# Shaping a nanobody against a YdhG-like protein

Let's begin with a tyrosine. It sits in a loop of our target, a YdhG-like domain-containing protein from Actinomycetota, with an arginine close by on either side. Every structure and outcome here is computed, and none has been measured in a laboratory.

Here is the target: MDEVEKVLAARAPGIAALARRACTLALDVFPDAVVTADADNIGFGAGRGYRGLVFVVTPQRAHVTLGIARGVGLPDPAGLLEGAGKVHRHVKIRGEADLDRPELRALMVAAVSASQ

And here is the starting nanobody: QVQLVESGGGLVQAGGSLRLSCAASGFTVSPYEMAWYRQAPGKQRELVAAIQSSGSTDYADFVKGRFTISRGNAKNTVYLQMNSLSVEDTAVYYCATFVFDPDGNMEEYWGQGTQVTVSS

In silico complex, binder last:
């Protein structure tokens, strides 16, 4: 948790608050997640390893990136997923309303289910 | 261009030791995690050991204290010290590097692998 707070403290208070809310949502959807962090990123996964990650919260200057591991294969009828990688996708969180969307929660639930 | 160069593999007698090295270059951001995986013929690639940028380490259960992952003094270099080797450790060992790009996207890179063969 000290590592998580270091990531959050590196950003403006509004972004830090938004990132903290994204982390709360990730843990609500994935309560058994192991939480890890580096200087810029907070990971939520089945274990401590990168390849076990399901979600990654990355505070940016003006938004929060919510990484969705292997998101390319998930149903995304609302078109929330962005990214050009082979298998991983992300959702950009610009405000609290983005975190309140039931479509985002549904996508995150699907990501946890696909990871199991 | 990202490049991973493994070295240190080879033939060793059971009970012996090897030290694998991996140098990673071409990254625009510091790697989140560097790891060693292995794949024996007919088996799935499996984690051996990982080290995160924080210094935190993780080991597969089969390691049982015999292997140690460590960072080198040079940035983006990792080692795997392998002691008390047995025939079951025979595999191709791969270095892997996992990063987040500047937009926070997950990316992974793999080396070509180095063969470790343990003879009885």
């Amino acid at each position: 948790m000290d590592e998580v707070e270091k990531v959050l403290a590196a950003r403006a208070p509004g972004i830090a608050a938004l990132a903290r809310r994204a982390c709360t949502l990730a843990l609500d959807v994935f309560p058994d997640a192991v939480v890890t962090a580096d200087a810029d990123n907070i990971g939520f996964g089945a274990g401590r390893g990168y390849r076990g990650l399901v979600f990654v919260v990355t505070p940016q200057r003006a938004h929060v990136t919510l990484g969705i591991a292997r998101g390319v294969g998930l149903p995304d009828p609302a078109g929330l997923l962005e990214g050009a990688g082979k298998v991983h996708r992300h959702v950009k969180i610009r405000g609290e309303a983005d975190l309140d969307r039931p479509e985002l929660r549904a996508l995150m639930v699907a990501a946890v289910s696909a990871s199991q | 261009q990202v490049q991973l160069v493994e070295s240190g593999g080879g033939l060793v007698q059971a009970g012996g030791s090897l030290r694998l090295s991996c140098a990673a270059s071409g990254f625009t951001v510091s790697p989140y995690e560097m790891a060693w995986y292995r794949q024996a013929p007919g088996k799935q690639r499996e984690l051996v050991a990982a080290i995160q940028s924080s210094g935190s380490t993780d080991y597969a259960d089969f390691v049982k204290g015999r292997f140690t992952i460590s960072r080198g003094n040079a940035k983006n270099t990792v080692y795997l010290q392998m002691n008390s080797l047995s025939v079951e450790d025979t595999a191709v060992y791969y270095c892997a590097t996992f990063v987040f790009d500047p937009d926070g996207n997950m990316e992974e890179y793999w080396g070509q692998g180095t063969q470790v063969t343990v003879s009885s």

That tyrosine is the target's Tyr50, and the arginines are Arg48 and Arg51. Initially, the binder's CDR1 and CDR3 loops gather around Tyr50, CDR2 meets Arg48, and CDR3 extends toward the target's His88 and His90. We compare each mutant with the parent sequence, meaning the best design so far.

## Y32H/G104A

Given Y32H/G104A, we expect diminished binding. In CDR1, Tyr32 hydrogen-bonds to the target's Thr36 and rests against Asp38 and Tyr50, while Gly104 in CDR3 only grazes the surface. The mutant cannot be placed reliably, so we can't tell which mutation costs more.

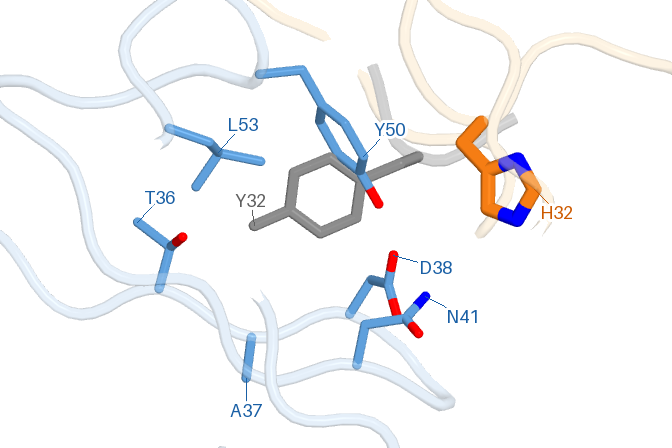
Y32H beside target Thr36, Asp38 and Tyr50, with the old side chain gray, the new one orange and target residues blue. Dashes in these pictures mark polar contacts in a single prediction; the text follows the consensus of the predictions, so the two can differ.

## Y32T/F98R

Engineered into the parent sequence, Y32T/F98R greatly loosens predicted binding. Two binder rings that lie against target Tyr50 disappear, and no dependable pose emerges. Phe98 in CDR3 also touches target Arg51, so an arginine there may add charge repulsion.

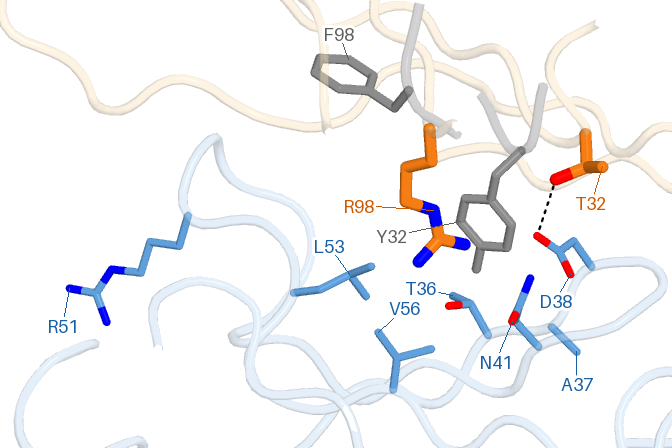
Y32T/F98R near target Thr36, Asp38, Arg51 and Leu53.

## S53R/S56E

Computationally, the binder carrying S53R/S56E binds comparably to the parent sequence. In CDR2, Arg53 turns a glancing contact with target Asp38 into a salt bridge, and Glu56 replaces a hydrogen bond to target Arg48 with another salt bridge. Perhaps these pairs only repay the cost of shedding water. Neither mutation is kept.

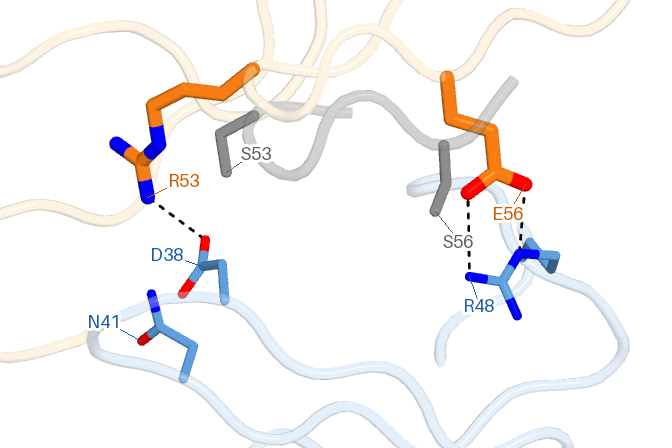
S53R/S56E with target Asp38, Asn41 and Arg48.

## Y32L/S56Y/N105S

The Y32L/S56Y/N105S mutant, built from the parent sequence, is predicted to be the weaker binder. Its Leu32 merely brushes target Asp38 and has no hydroxyl to offer Thr36. Binder position 56 loses its hydrogen bond to target Arg48, while Ser105 in CDR3 maintains the one to target His90. That makes the first two mutations the likelier culprits.

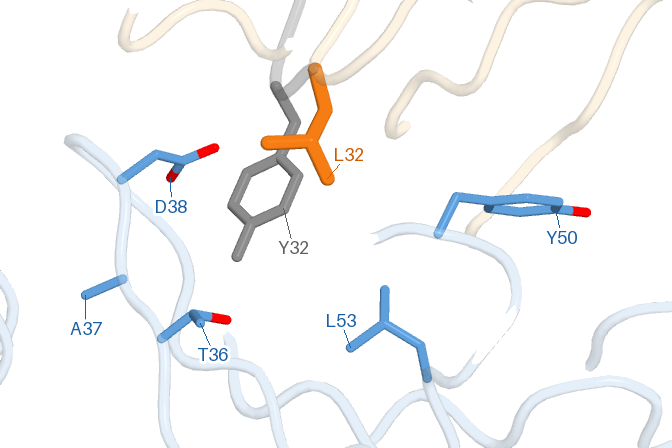
Y32L with target Thr36, Asp38 and Tyr50.

## P31S/Q52L

The short version for P31S/Q52L: better predicted binding. Ser31 in CDR1 lightly touches target Asp38 and Tyr50, where proline had no stable contact. Leu52 in CDR2 leans on target Arg48, whose backbone the glutamine had hydrogen-bonded.

The binder shifts, giving up some hydrogen bonds but gaining salt bridges from its Glu33 to target Arg51 and its Asp58 to target Arg48. The benefit may come from this reseating, and we carry both mutations forward.

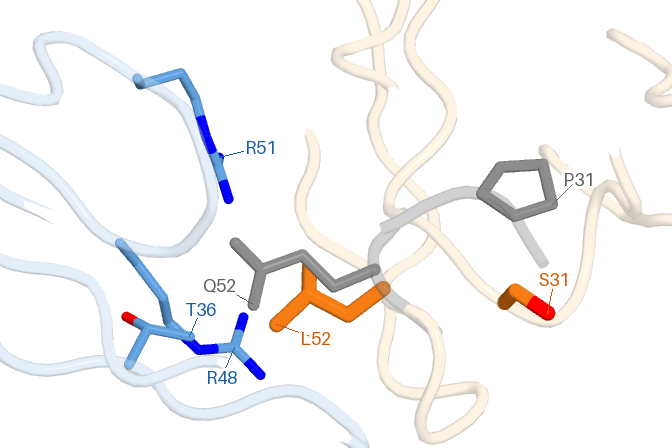
P31S/Q52L with target Thr36, Arg48 and Arg51.

## D58E/F98T

With D58E/F98T, binding is expected to fall sharply. Glu58 in CDR2 still pairs with target Arg48 and Arg51. But the binder's Phe98 spans target Tyr50, Leu53 and His88, and threonine reaches only Tyr50. A small, polar, beta-branched residue may suit this patch poorly, though the two mutations can't be separated.

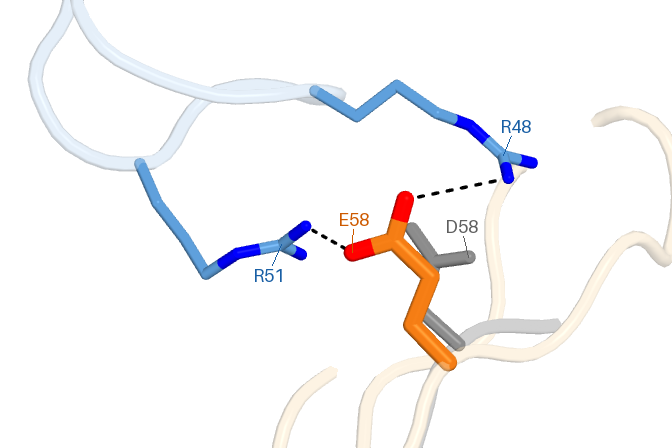
D58E with target Arg48 and Arg51.

## S56W/F100H

Introducing S56W/F100H loosens modelled binding. The binder's Trp56 lies against target Arg48 instead of hydrogen-bonding to it. In CDR3, position 100 leaves target Asn41, Tyr50 and Val56 for Thr58, and the whole binder moves. Histidine may be too polar for the phenylalanine's seat.

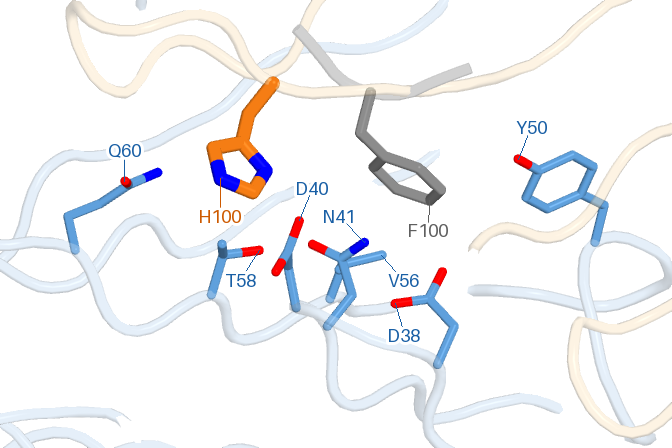
F100H among target Asn41, Tyr50, Val56 and Thr58.

## S53G/D58N/F98I

In the calculation, S53G/D58N/F98I compares very unfavorably with the parent sequence. We get no trustworthy pose, so we reason from what the binder gives up. Its Ser53 makes little contact, but asparagine at 58 removes the charge facing both target arginines, and isoleucine at 98 replaces a flat ring with a beta-branched chain.

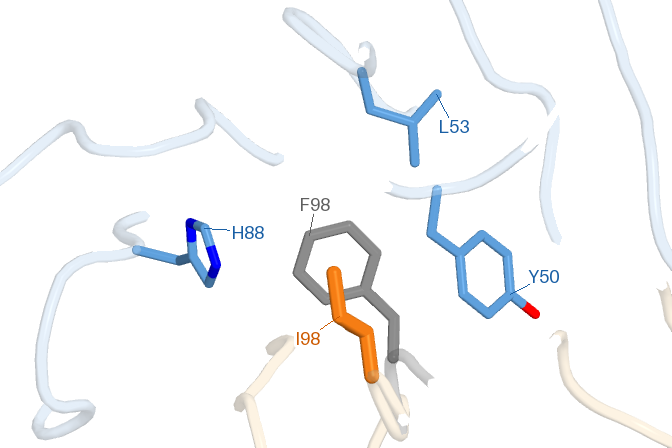
F98I with target Tyr50, Leu53 and His88.

## L52W/S56Q

Built from the same parent sequence, L52W/S56Q is by far the weaker binder in the prediction. Both CDR2 positions normally hold target Arg48, Leu52 by packing and Ser56 by a hydrogen bond. Larger side chains may crowd that arginine, though the mutant's placement is too uncertain to show it.

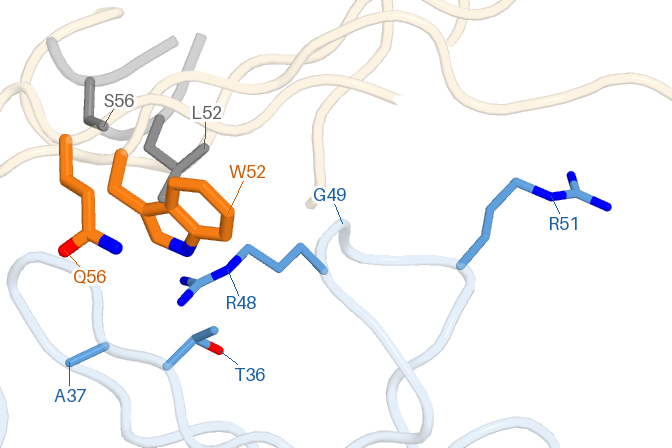
L52W/S56Q near target Thr36, Arg48 and Arg51.

## E33R/E108P

In brief, E33R/E108P is predicted to bind much worse. Glu33 in CDR1 grips the backbone of target Tyr50 and pairs with Arg51. Arginine turns instead to the target's Thr36, Asp38 and Asn41, and the pose shifts. In CDR3, proline removes the faint contacts of Glu108. Charge reversal beside a basic loop is the more obvious explanation.

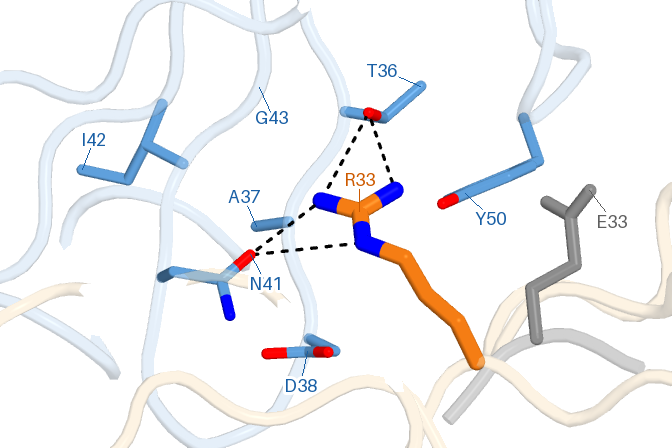
E33R with target Thr36, Asp38, Asn41 and Tyr50.

## F100V/E107T

Given F100V/E107T, we expect reduced binding. The binder's Val100 sits against target Thr58, Gln60 and Thr65, away from the phenylalanine's place by Tyr50 and Val56. Its Thr107 loses the glutamate's hold on target Lys86. With both CDR3 attachments altered, the binder slides, and either loss could be responsible.

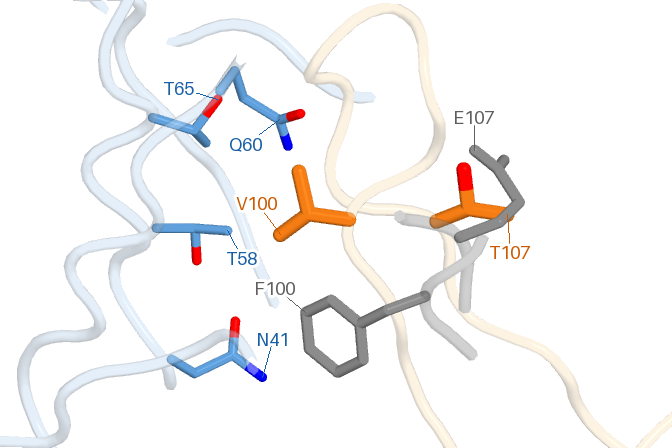
F100V/E107T with target Asn41, Thr58, Gln60 and Thr65, the old binder laid onto the new pose.

## L52W/N105R

Placed in the parent sequence, L52W/N105R severely weakens computed binding. The binder's Leu52 had rested on target Arg48, and its Asn105 had bonded to the backbone of target Ala84. For a second time, a tryptophan at 52 comes with no credible pose. That suggests too much bulk, although the tryptophan is never tested alone.

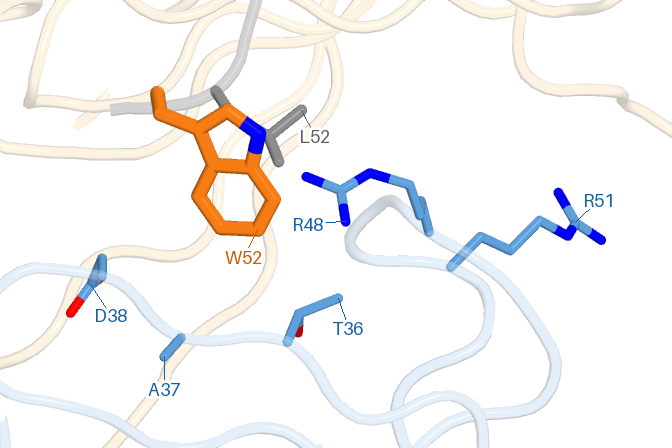
L52W near target Thr36, Asp38, Arg48 and Arg51.

## S56Q/T97V

Computationally, S56Q/T97V binds far less favorably than the parent sequence. The binder's Gln56 only skims target Arg48, losing the serine's hydrogen bond, and Val97 in CDR3 drops a faint touch on target Tyr50. Binder residues 32, 33 and 52 also lose contacts with that loop, so a small disturbance may be spreading.

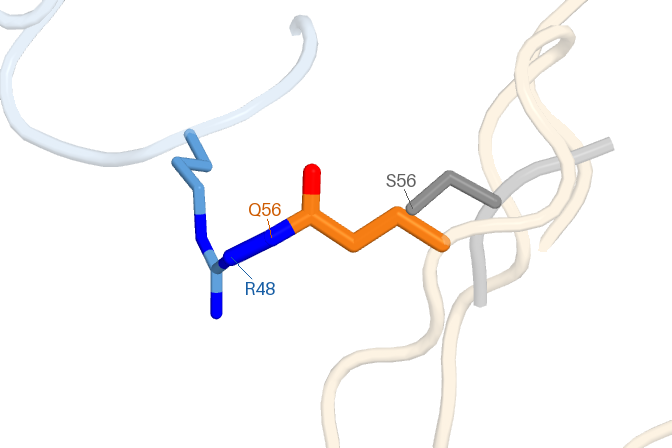
S56Q beside target Arg48.

## D103N/G104F

The D103N/G104F mutant is modelled as a weaker binder than its parent sequence. In CDR3, Asn103 retains a backbone hydrogen bond to target His90, while Phe104 trades the glycine's bond for broad packing around target Val56, Gly67 and His88. Meanwhile, the binder's Tyr32 leaves target Tyr50, and its Asp58 loses the salt bridge to target Arg51. Those losses may outweigh the new packing.

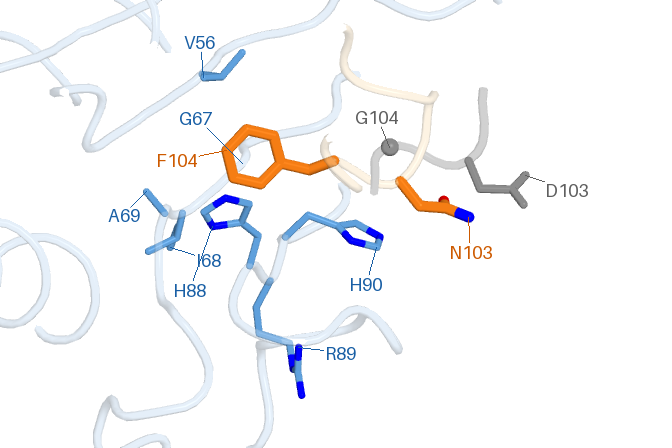
D103N/G104F with target Val56, Gly67, His88 and His90.

## F98L/G104L

The short version for F98L/G104L: binding is predicted to be stronger. The binder's Leu98 keeps only target Tyr50 among the ring's partners, and its Leu104 exchanges a backbone bond to target His90 for packing on Ala84. Binder Thr57 gains a backbone bond to target Arg48. These contacts don't clearly explain the gain, but both mutations enter the parent sequence.

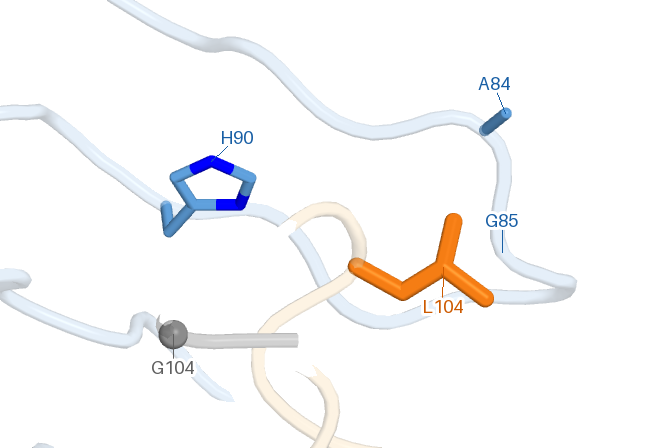
G104L with target Ala84, Gly85 and His90, the old binder laid onto the new pose.

## P102D/L104G/M106F

Given P102D/L104G/M106F, we expect improved binding. In CDR3, Asp102 grazes target Gln60 as proline did, and position 104 returns to glycine, giving up its packing on target Ala84. Binder Phe106 lies on target Gly67 and His88, where methionine touched Val56 and His88. A glycine in a strand can leave a flat shelf for a ring, which may help here.

The binder's Asn105 and Glu108 also gain hydrogen bonds to target Ala84 and His88, respectively. We keep all three mutations, and they share the credit.

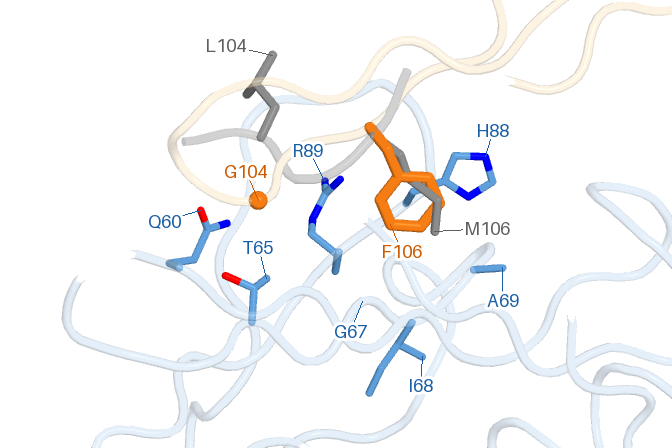
L104G/M106F with target Gln60, Thr65, Gly67 and His88.

## E33M/D102P/G104D

Engineered into this parent sequence, E33M/D102P/G104D drastically loosens predicted binding. No reliable pose remains. Binder positions 102 and 104 had made only light contact, whereas its Glu33 had held target Tyr50 and Arg51. Methionine can't reproduce that polar grip, which plausibly matters most, though aspartate at 104 could also strain the loop.

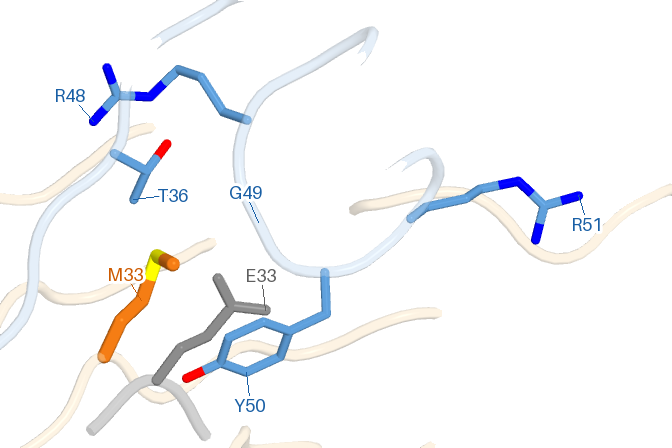
E33M with target Gly49, Tyr50 and Arg51.

## Y32R/S53D/S56H

By computation, Y32R/S53D/S56H binds much less favorably than the parent sequence. Binder position 32 leaves target Asp38 and Asp40 for Tyr50, and binder Ser31 loses its backbone bond to target Ala39. The binder's His56 still bonds to target Arg48. Its Asp53 gains a bond to the Ala39 backbone but, like the serine, lies against target Asp38, where like charges may now repel.

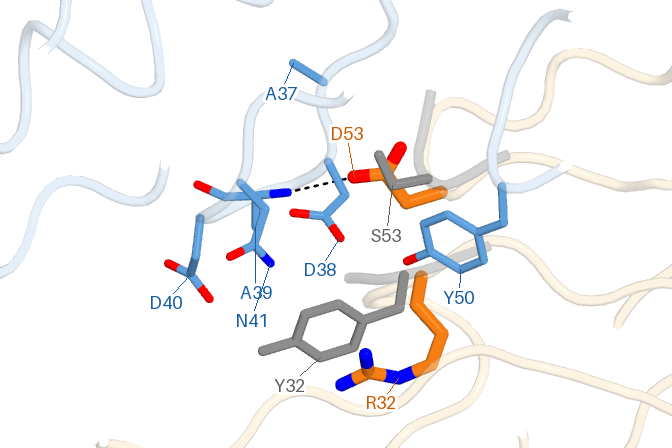
Y32R/S53D with target Asp38, Ala39, Asp40 and Tyr50.

## P31S/Q52L/F98L/P102D/M106F

Our best design overall carries P31S/Q52L/F98L/P102D/M106F. It is predicted to bind far better than the starting nanobody, with a confidently modelled interface.

Here is its sequence: QVQLVESGGGLVQAGGSLRLSCAASGFTVSSYEMAWYRQAPGKQRELVAAILSSGSTDYADFVKGRFTISRGNAKNTVYLQMNSLSVEDTAVYYCATLVFDDDGNFEEYWGQGTQVTVSS

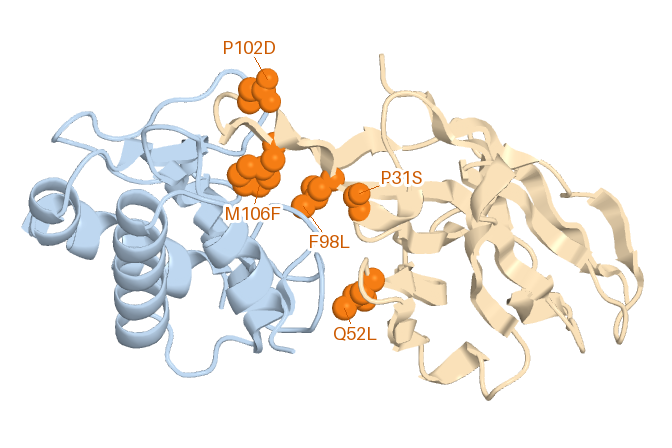
The whole final complex, with the target pale blue, the binder pale orange and side chains that differ from the start as orange spheres.

So what does this target want? Our mutations always come in groups, so each preference is an inference. The predictions favor acidic residues facing the target's Arg48 and Arg51, specifically glutamate at binder position 33 and aspartate at 58. Nearby, they favor leucine at 52 and a small hydrogen-bonding serine at 56, where glutamate is tolerated alongside S53R.

For packing, they favor the binder's Tyr32 against target Asp38, its Leu98 against target Tyr50, and its Phe100 against target Asn41 and Val56. Farther along CDR3, they favor phenylalanine at 106, over target Gly67 and His88, in combination with aspartate at 102 and glycine at 104.

In the binder, the predictions argue against removing the charge at 33 or 58, replacing the rings at 32 or 100, and putting tryptophan at 52. They also disfavor glutamine or aromatic residues at 56, and charged or beta-branched residues at 98. Above all, they favor judging the whole interface, because an attractive new contact may be worth little if the grip on the target's tyrosine loop slips.